# Mutating an antibody Fv against a MarR-type protein

The target is a MarR-type helix-turn-helix domain-containing protein from Lactobacillales.

Target sequence: MNTAYLLLNASKKLKYNLNQTMEHYGLTAQQWAVIQRIGQSEESLTAGQISQSLDIDKQTLSGIIKRLEEKNLIVRHRVPTDRRAFLLHLSSDEEKDLRLYKKASEEVLEQFLSPLTLTERETLDHLLSKLQYEGENG

Starting Fv: VH: EVQLVESGAEVKKPGSSVKVSCKASGGIFTAYAITWVRQAPGQGLEWVGGFDLYSRKANYAQKFQGRVTITADESTSTAYMELTSLTSEDTAVYYCARKKNWLFPGFYPWGQGTLVTVSS VL: DIQLTQSPSSLSASVGDRVTITCQASQDIFSDLNWYQQKPGKAPNLLIYDAYNLRTGVPSRFRGSGSGTDFTFTISSLQPEDIATYYCQQSYSDSYTFGQGTRLEIK

Computed backbone of the complex, before any changes:
Amino acid sequence: MNTAYLLLNASKKLKYNLNQTMEHYGLTAQQWAVIQRIGQSEESLTAGQISQSLDIDKQTLSGIIKRLEEKNLIVRHRVPTDRRAFLLHLSSDEEKDLRLYKKASEEVLEQFLSPLTLTERETLDHLLSKLQYEGENG
Amino acid sequence: EVQLVESGAEVKKPGSSVKVSCKASGGIFTAYAITWVRQAPGQGLEWVGGFDLYSRKANYAQKFQGRVTITADESTSTAYMELTSLTSEDTAVYYCARKKNWLFPGFYPWGQGTLVTVSS
Amino acid sequence: DIQLTQSPSSLSASVGDRVTITCQASQDIFSDLNWYQQKPGKAPNLLIYDAYNLRTGVPSRFRGSGSGTDFTFTISSLQPEDIATYYCQQSYSDSYTFGQGTRLEIK
């Protein structure tokens, strides 16, 4: 049981620190999460796919997408075979601003993990992967 | 999903030019960049250049500046790499690959490669 | 250009071994380093981007770590299908460069 509370509390601390940092760049943590989901996906994503994967209701996500478009951070394209669907991708960059967001989020993660040695981080990654992927059917 | 298919192998004489094509299918062609990487026999990977299909800007490795031109034809979803003034040192497999964006900066997927042989 | 130096240039290991490959950059590239696997006669295949991020569908035995100038690629338990040459590649600069490669063989 202590492990479950530690995991929940660590997650909350990381989310809080990320939100504080991204607010200096005019982004909420949810906006950043949407950007990351779009950018790190191998495939172009629809809003429905993002809503499902981030567990964000479609109405809330629509507002997030609109604000990100207003900031020129994402672009939508209509799906040729389904006129009600859009594919989302990151704007082709003006790399300086976007690299600052990426660098800031990486510094939050590094600071959060700084009490751990490299070996401890490897062990933690392995254990968390077991809980998420290897434990599903075994 | 995005797939990249390259043109067939070529045999060229020194001093000539070669133009390799890379046809994309899947995804939105203008949403990413196409990049070119070559590999001489038994050697490592060497970046040649790329073309951002959205901004329509090309960039080239210094070593190839002045000899390489990378272009794209949106109507056929095809990118091209042309290398001029060929020497035997240009004998290599030439790969195209997708570079999606600044949060997914690795090259994926790759074409199957085009062998260009430069011999007299 | 940013030079990347991999170590070792080649290695042999047994199935089940932990394998470690390093990549050293000639300057600080933060976390802008990618790892590729290339099997004989095939195109390279992206395994890891931005030092840590495993591409979807890549087995969890592959792991990347490091930042700044020193990066590590690890296979936690070597499998027969992991015979390949491995390359690091930096994406910090728009003039992309690759390490010279590390050839991995099974004993």

The site spans a helix carrying I35 and G39, an acidic loop at E42 and E43, strands bearing H77, H89 and L90, and a charged helix running through R99, K102 and E106. Numbering is sequential along each chain. Binder residues are marked heavy or light, and unmarked residues are the target's.

Every structure and binding verdict here comes from computation rather than experiment. Each mutant is compared with the template, the best design so far, which is initially the starting Fv.

## Heavy N101→S

If heavy N101→S is introduced, binding is predicted to weaken. In CDR-H3, the asparagine hydrogen-bonds to the G39 backbone and packs against G39 and L90. Serine keeps the bond and the L90 contact but stops packing on G39, so it may be too small for this spot.

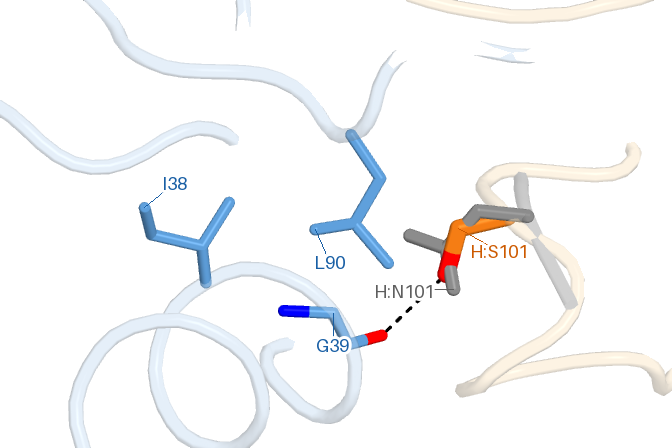
Heavy N101→S near I38, G39 and L90, with the old side chain gray, the new one orange and target residues blue. The close-ups each come from a single predicted structure, whose polar contacts are dashed; the text follows the consensus of the predictions, so the two can differ.

## Light T56→Y

The computed outcome of light T56→Y is essentially no change. This CDR-L2 threonine makes a backbone hydrogen bond to E42, whereas tyrosine only grazes that residue. Contacts gained elsewhere, including heavy Y54 against D93, may offset the loss. The template stays.

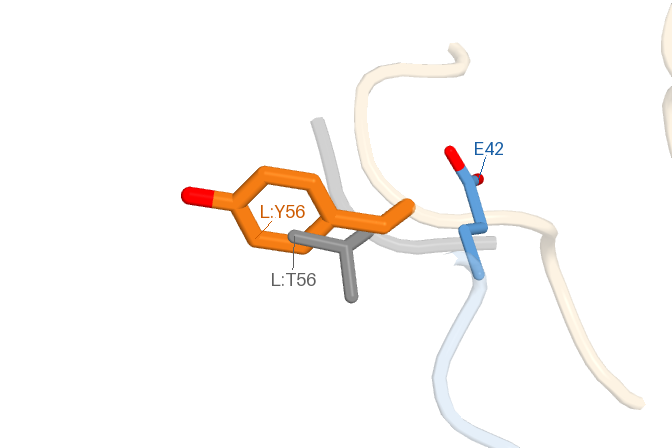
Light T56→Y beside E42.

## Light D50→K

Light D50→K: a worse binder, by prediction. The CDR-L2 aspartate forms a salt bridge with K102, despite lying near the like-charged E106. Lysine hardly reaches Q40 or K102, and heavy W102 loses its I35 contact and its backbone bond to K102. Facing K102 with another positive charge is the likely cost.

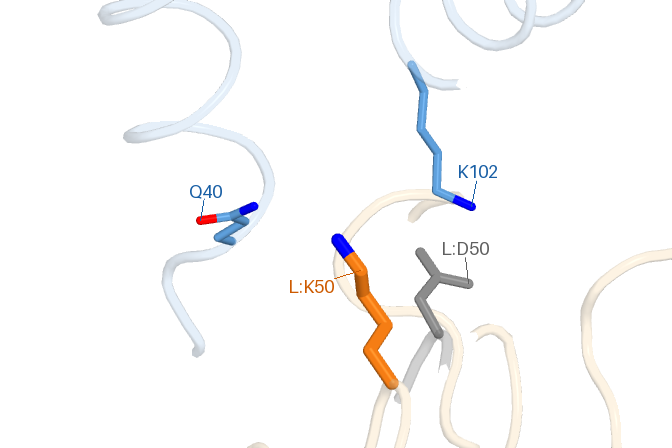
Light D50→K with Q40 and K102.

## Heavy R98→G

With heavy R98→G, modelled binding stays about the same. The arginine at the base of CDR-H3 hydrogen-bonds to the E42 backbone, while glycine has no lasting target contact. That bond appears dispensable, but the mutation offers no advantage and is not kept.

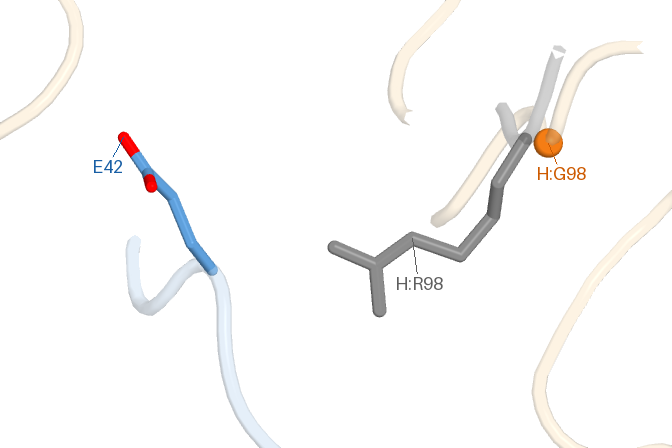
Heavy R98→G beside E42.

## Heavy T30→L

The predicted outcome of heavy T30→L is a large loss. The CDR-H1 threonine only brushes H77, yet the leucine mutant cannot be placed reliably on the target. So faint a contact does not explain the result.

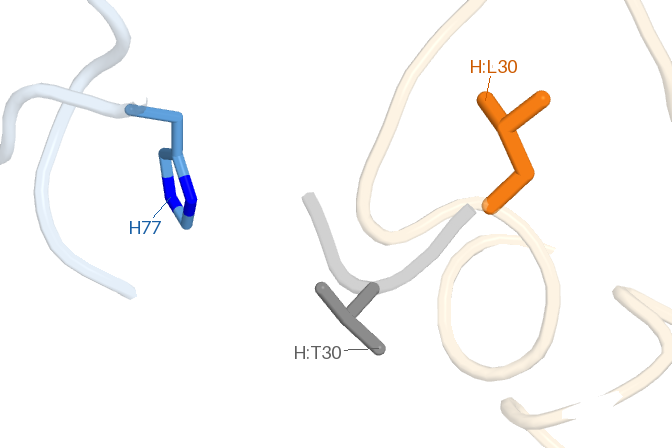
Heavy T30→L near H77, with the mutant laid onto the template's pose.

## Heavy R98→Y + heavy K100→S + light D32→L

Heavy R98→Y + heavy K100→S + light D32→L: a far worse predicted binder. In the template, heavy R98 bonds to the E42 backbone, heavy K100 to the backbones of S41 and E43, and light D32 pairs with K102. The mutant has no dependable binding mode. It gives up positive charge beside an acidic loop, which may matter, but no single mutation can be blamed.

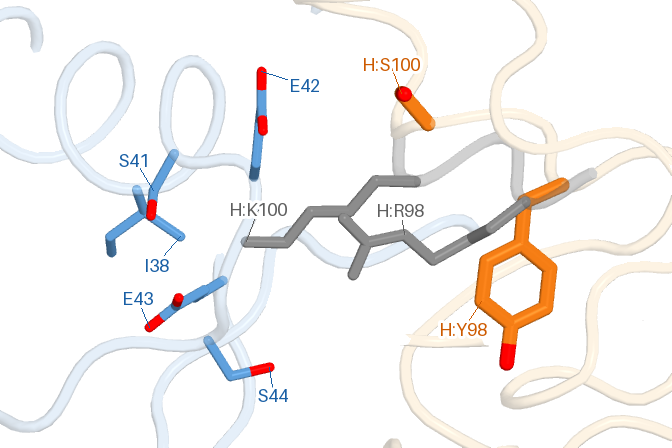
Heavy K100→S and heavy R98→Y with I38, S41, E42, E43 and S44.

## Heavy N101→A

If heavy N101→A is introduced, binding is expected to weaken sharply. No convincing complex emerges. Alanine lacks the polar group with which asparagine and serine reach the G39 backbone. Together, these mutants suggest that the hydrogen bond anchors CDR-H3 and that asparagine's fuller packing adds to it.

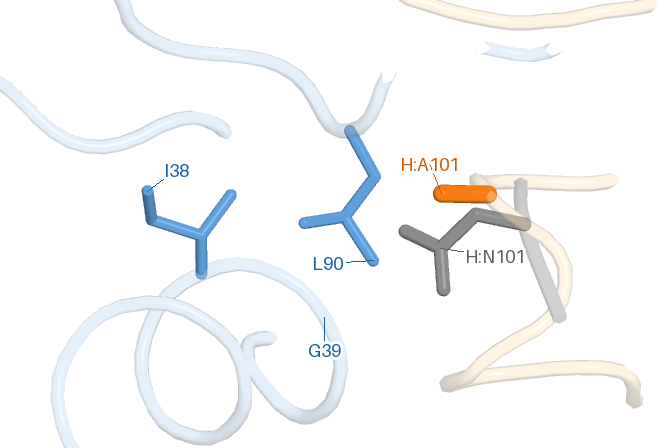
Heavy N101→A with I38, G39 and L90.

## Heavy Y54→W + heavy L103→M + light Y92→S

The modelled outcome of heavy Y54→W + heavy L103→M + light Y92→S is a loss. The CDR-H2 tryptophan packs on V75, H77 and H89, where tyrosine only skimmed V75 and S92. Methionine keeps leucine's contacts with I35, G39 and L90, adds Q36, and trades packing on K102 for a backbone bond. The CDR-L3 serine preserves the backbone bond to R99.

Elsewhere, heavy N101 stops packing on G39 and heavy R98 releases E42. A disturbed CDR-H3 may outweigh the new contacts, though the responsible mutation is unknown.

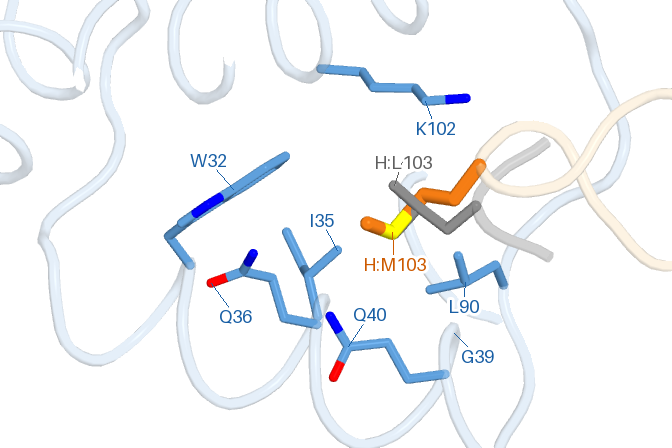
Heavy L103→M among W32, I35, Q36, G39, Q40, L90 and K102.

## Light D32→W

Light D32→W: a better predicted binder, and the new template. The CDR-L1 aspartate had a salt bridge with K102 but sat close to the like-charged E106. Tryptophan packs along R99, K102, K103 and E106, and hydrogen-bonds to E106.

Arginine and lysine have long aliphatic stems that can support a flat ring. That packing, plus relief of repulsion, probably outweighs the lost salt bridges, which include light framework links to E122 and D125.

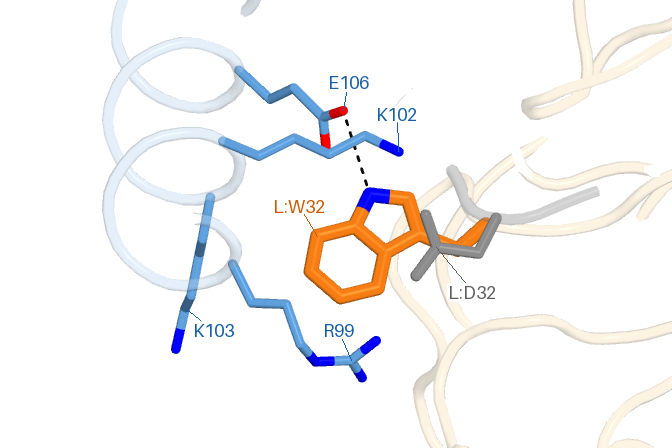
Light D32→W against R99, K102, K103 and E106.

## Heavy F104→P

With heavy F104→P, predicted binding falls steeply. The phenylalanine packs against E42, and the proline mutant has no trustworthy placement. Proline removes the aromatic ring and restricts the backbone, either of which could unsettle CDR-H3.

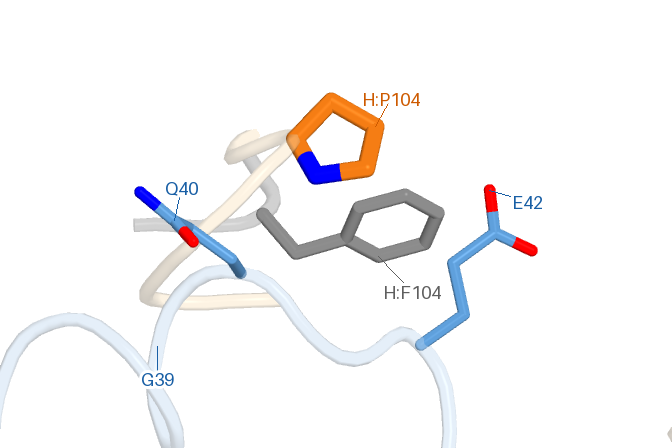
Heavy F104→P near G39, Q40 and E42.

## Heavy I28→L + heavy N101→L + light D50→F

The computed outcome of heavy I28→L + heavy N101→L + light D50→F is a large loss, with no reliable complex. Heavy I28 in CDR-H1 had packed on H77 and L87. The other replacements cannot supply the side-chain hydrogen bond to G39 or the salt bridge to K102. This fits the earlier results at heavy 101 and light 50, without separating the effects.

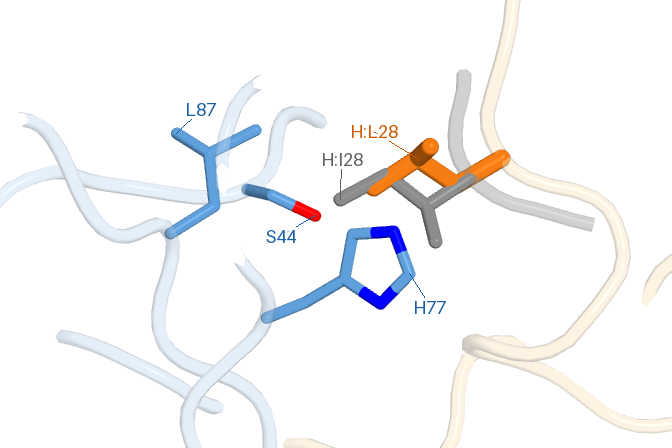
Heavy I28→L near S44, H77 and L87, with the mutant laid onto the template's pose.

## Heavy A31→Y

Heavy A31→Y: a better binder in the model, and the new template. The CDR-H1 alanine touched only H89, while tyrosine spreads across V75, H77 and H89. Heavy I28 also gains contact with H89, and heavy K100 with Q40. The ring probably covers strand surface that a methyl group leaves exposed.

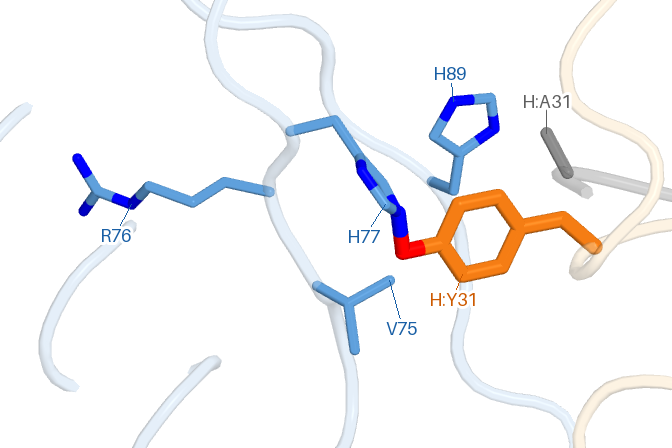
Heavy A31→Y with V75, R76, H77 and H89.

## Light Y49→F

If light Y49→F is introduced, binding is predicted to hold about level. This framework tyrosine only just reaches Q40, and phenylalanine makes no persistent contact. The hydroxyl seems to contribute little in this template, which is retained.

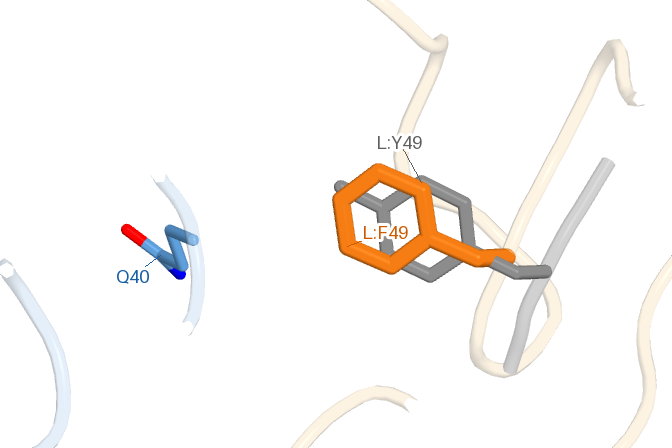
Light Y49→F beside Q40.

## Heavy D52→E + light F30→L + light D50→E

The predicted outcome of heavy D52→E + light F30→L + light D50→E is a large loss. In CDR-H2, the longer acid loses the hydrogen bond to S92 and remains near the like-charged E95. In CDR-L1, leucine keeps K103 but loses phenylalanine's contact with E107. Light E50 preserves the K102 salt bridge.

Heavy Y54 also leaves S91 and D93, and heavy K99 loses its salt bridge with E95. These conservative changes together appear to loosen the hold on the S91–E95 loop.

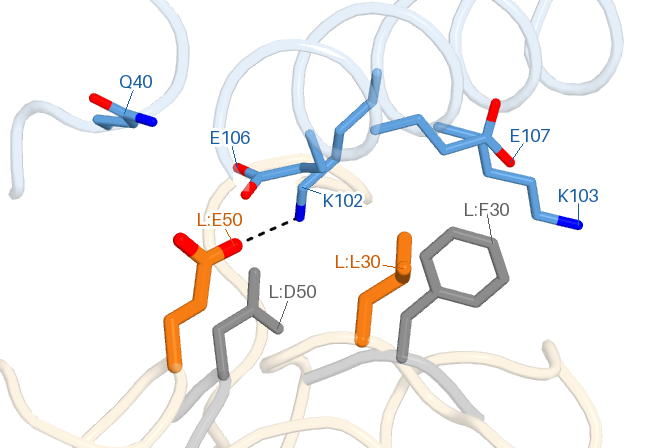
Light F30→L and light D50→E with Q40, K102, K103, E106 and E107.

## Light S91→D

Light S91→D: a worse binder, as modelled. This CDR-L3 position exchanges a backbone hydrogen bond to R99 for a salt bridge, but the Fv shifts on the target. Heavy I28 moves from H77 toward E43 and S44, and heavy Y31 loses V75. The new charge pair seems to come at the expense of packing on the strands.

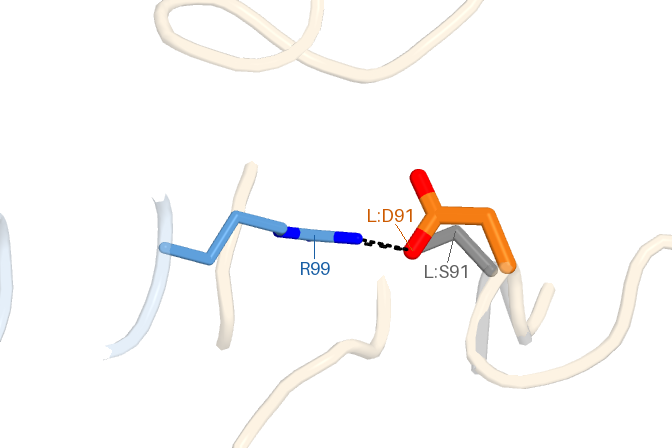
Light S91→D beside R99, with the template laid onto the new pose.

## Heavy W102→R + heavy Y108→H + light F30→Y

If heavy W102→R + heavy Y108→H + light F30→Y is introduced, binding is predicted to improve, and this mutant becomes the template. Heavy H108 packs on and hydrogen-bonds to E42, which tyrosine scarcely reached. Light Y30 keeps K103 and E107, adds packing on E106, and hydrogen-bonds to E107.

Heavy R102 retains packing on L98 and R99 and makes a backbone bond to K102. However, it gives up tryptophan's contacts with W32, I35, L90, S91 and E95, and brings positive charge near R99. The new bonds to glutamates may drive the gain, but none of these mutations is tested alone.

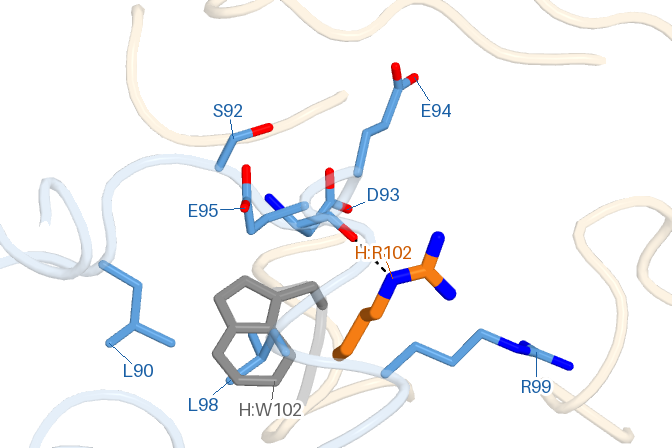
Heavy W102→R with L90, S92, D93, E94, E95, L98 and R99.

## The final design

The best design carries heavy A31→Y + heavy W102→R + heavy Y108→H + light F30→Y + light D32→W. It is predicted to bind far better than the starting Fv, with a confidently modelled interface.

Final Fv: VH: EVQLVESGAEVKKPGSSVKVSCKASGGIFTYYAITWVRQAPGQGLEWVGGFDLYSRKANYAQKFQGRVTITADESTSTAYMELTSLTSEDTAVYYCARKKNRLFPGFHPWGQGTLVTVSS VL: DIQLTQSPSSLSASVGDRVTITCQASQDIYSWLNWYQQKPGKAPNLLIYDAYNLRTGVPSRFRGSGSGTDFTFTISSLQPEDIATYYCQQSYSDSYTFGQGTRLEIK

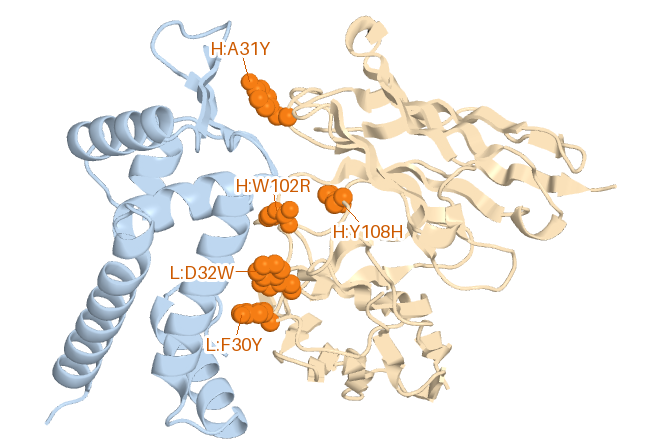
The final complex, with the target pale blue, the binder pale orange and side chains that differ from the start as orange spheres.

## What this target wants

The predictions favor a CDR-H3 seated against G39 and L90, with asparagine at heavy 101 bonding to the G39 backbone. Beside it, the best design keeps hydrophobic heavy L103 against I35 and L90, and aromatic heavy F104 against Q40 and E42.

They also favor aromatic rings on either side: tyrosine at heavy 31 over V75, H77 and H89, and tryptophan at light 32 along the R99–E106 helix. Light 50 is best left as aspartate, paired with K102. Hydrogen bonds from light Y30 to E107 and heavy H108 to E42 are supported only in combination with heavy R102.

The predictions argue against smaller or nonpolar residues at heavy 101, proline at heavy 104, leucine at heavy 30 and lysine at light 50. They also disfavor aspartate at light 91, where a new salt bridge comes with a shifted, weaker fit.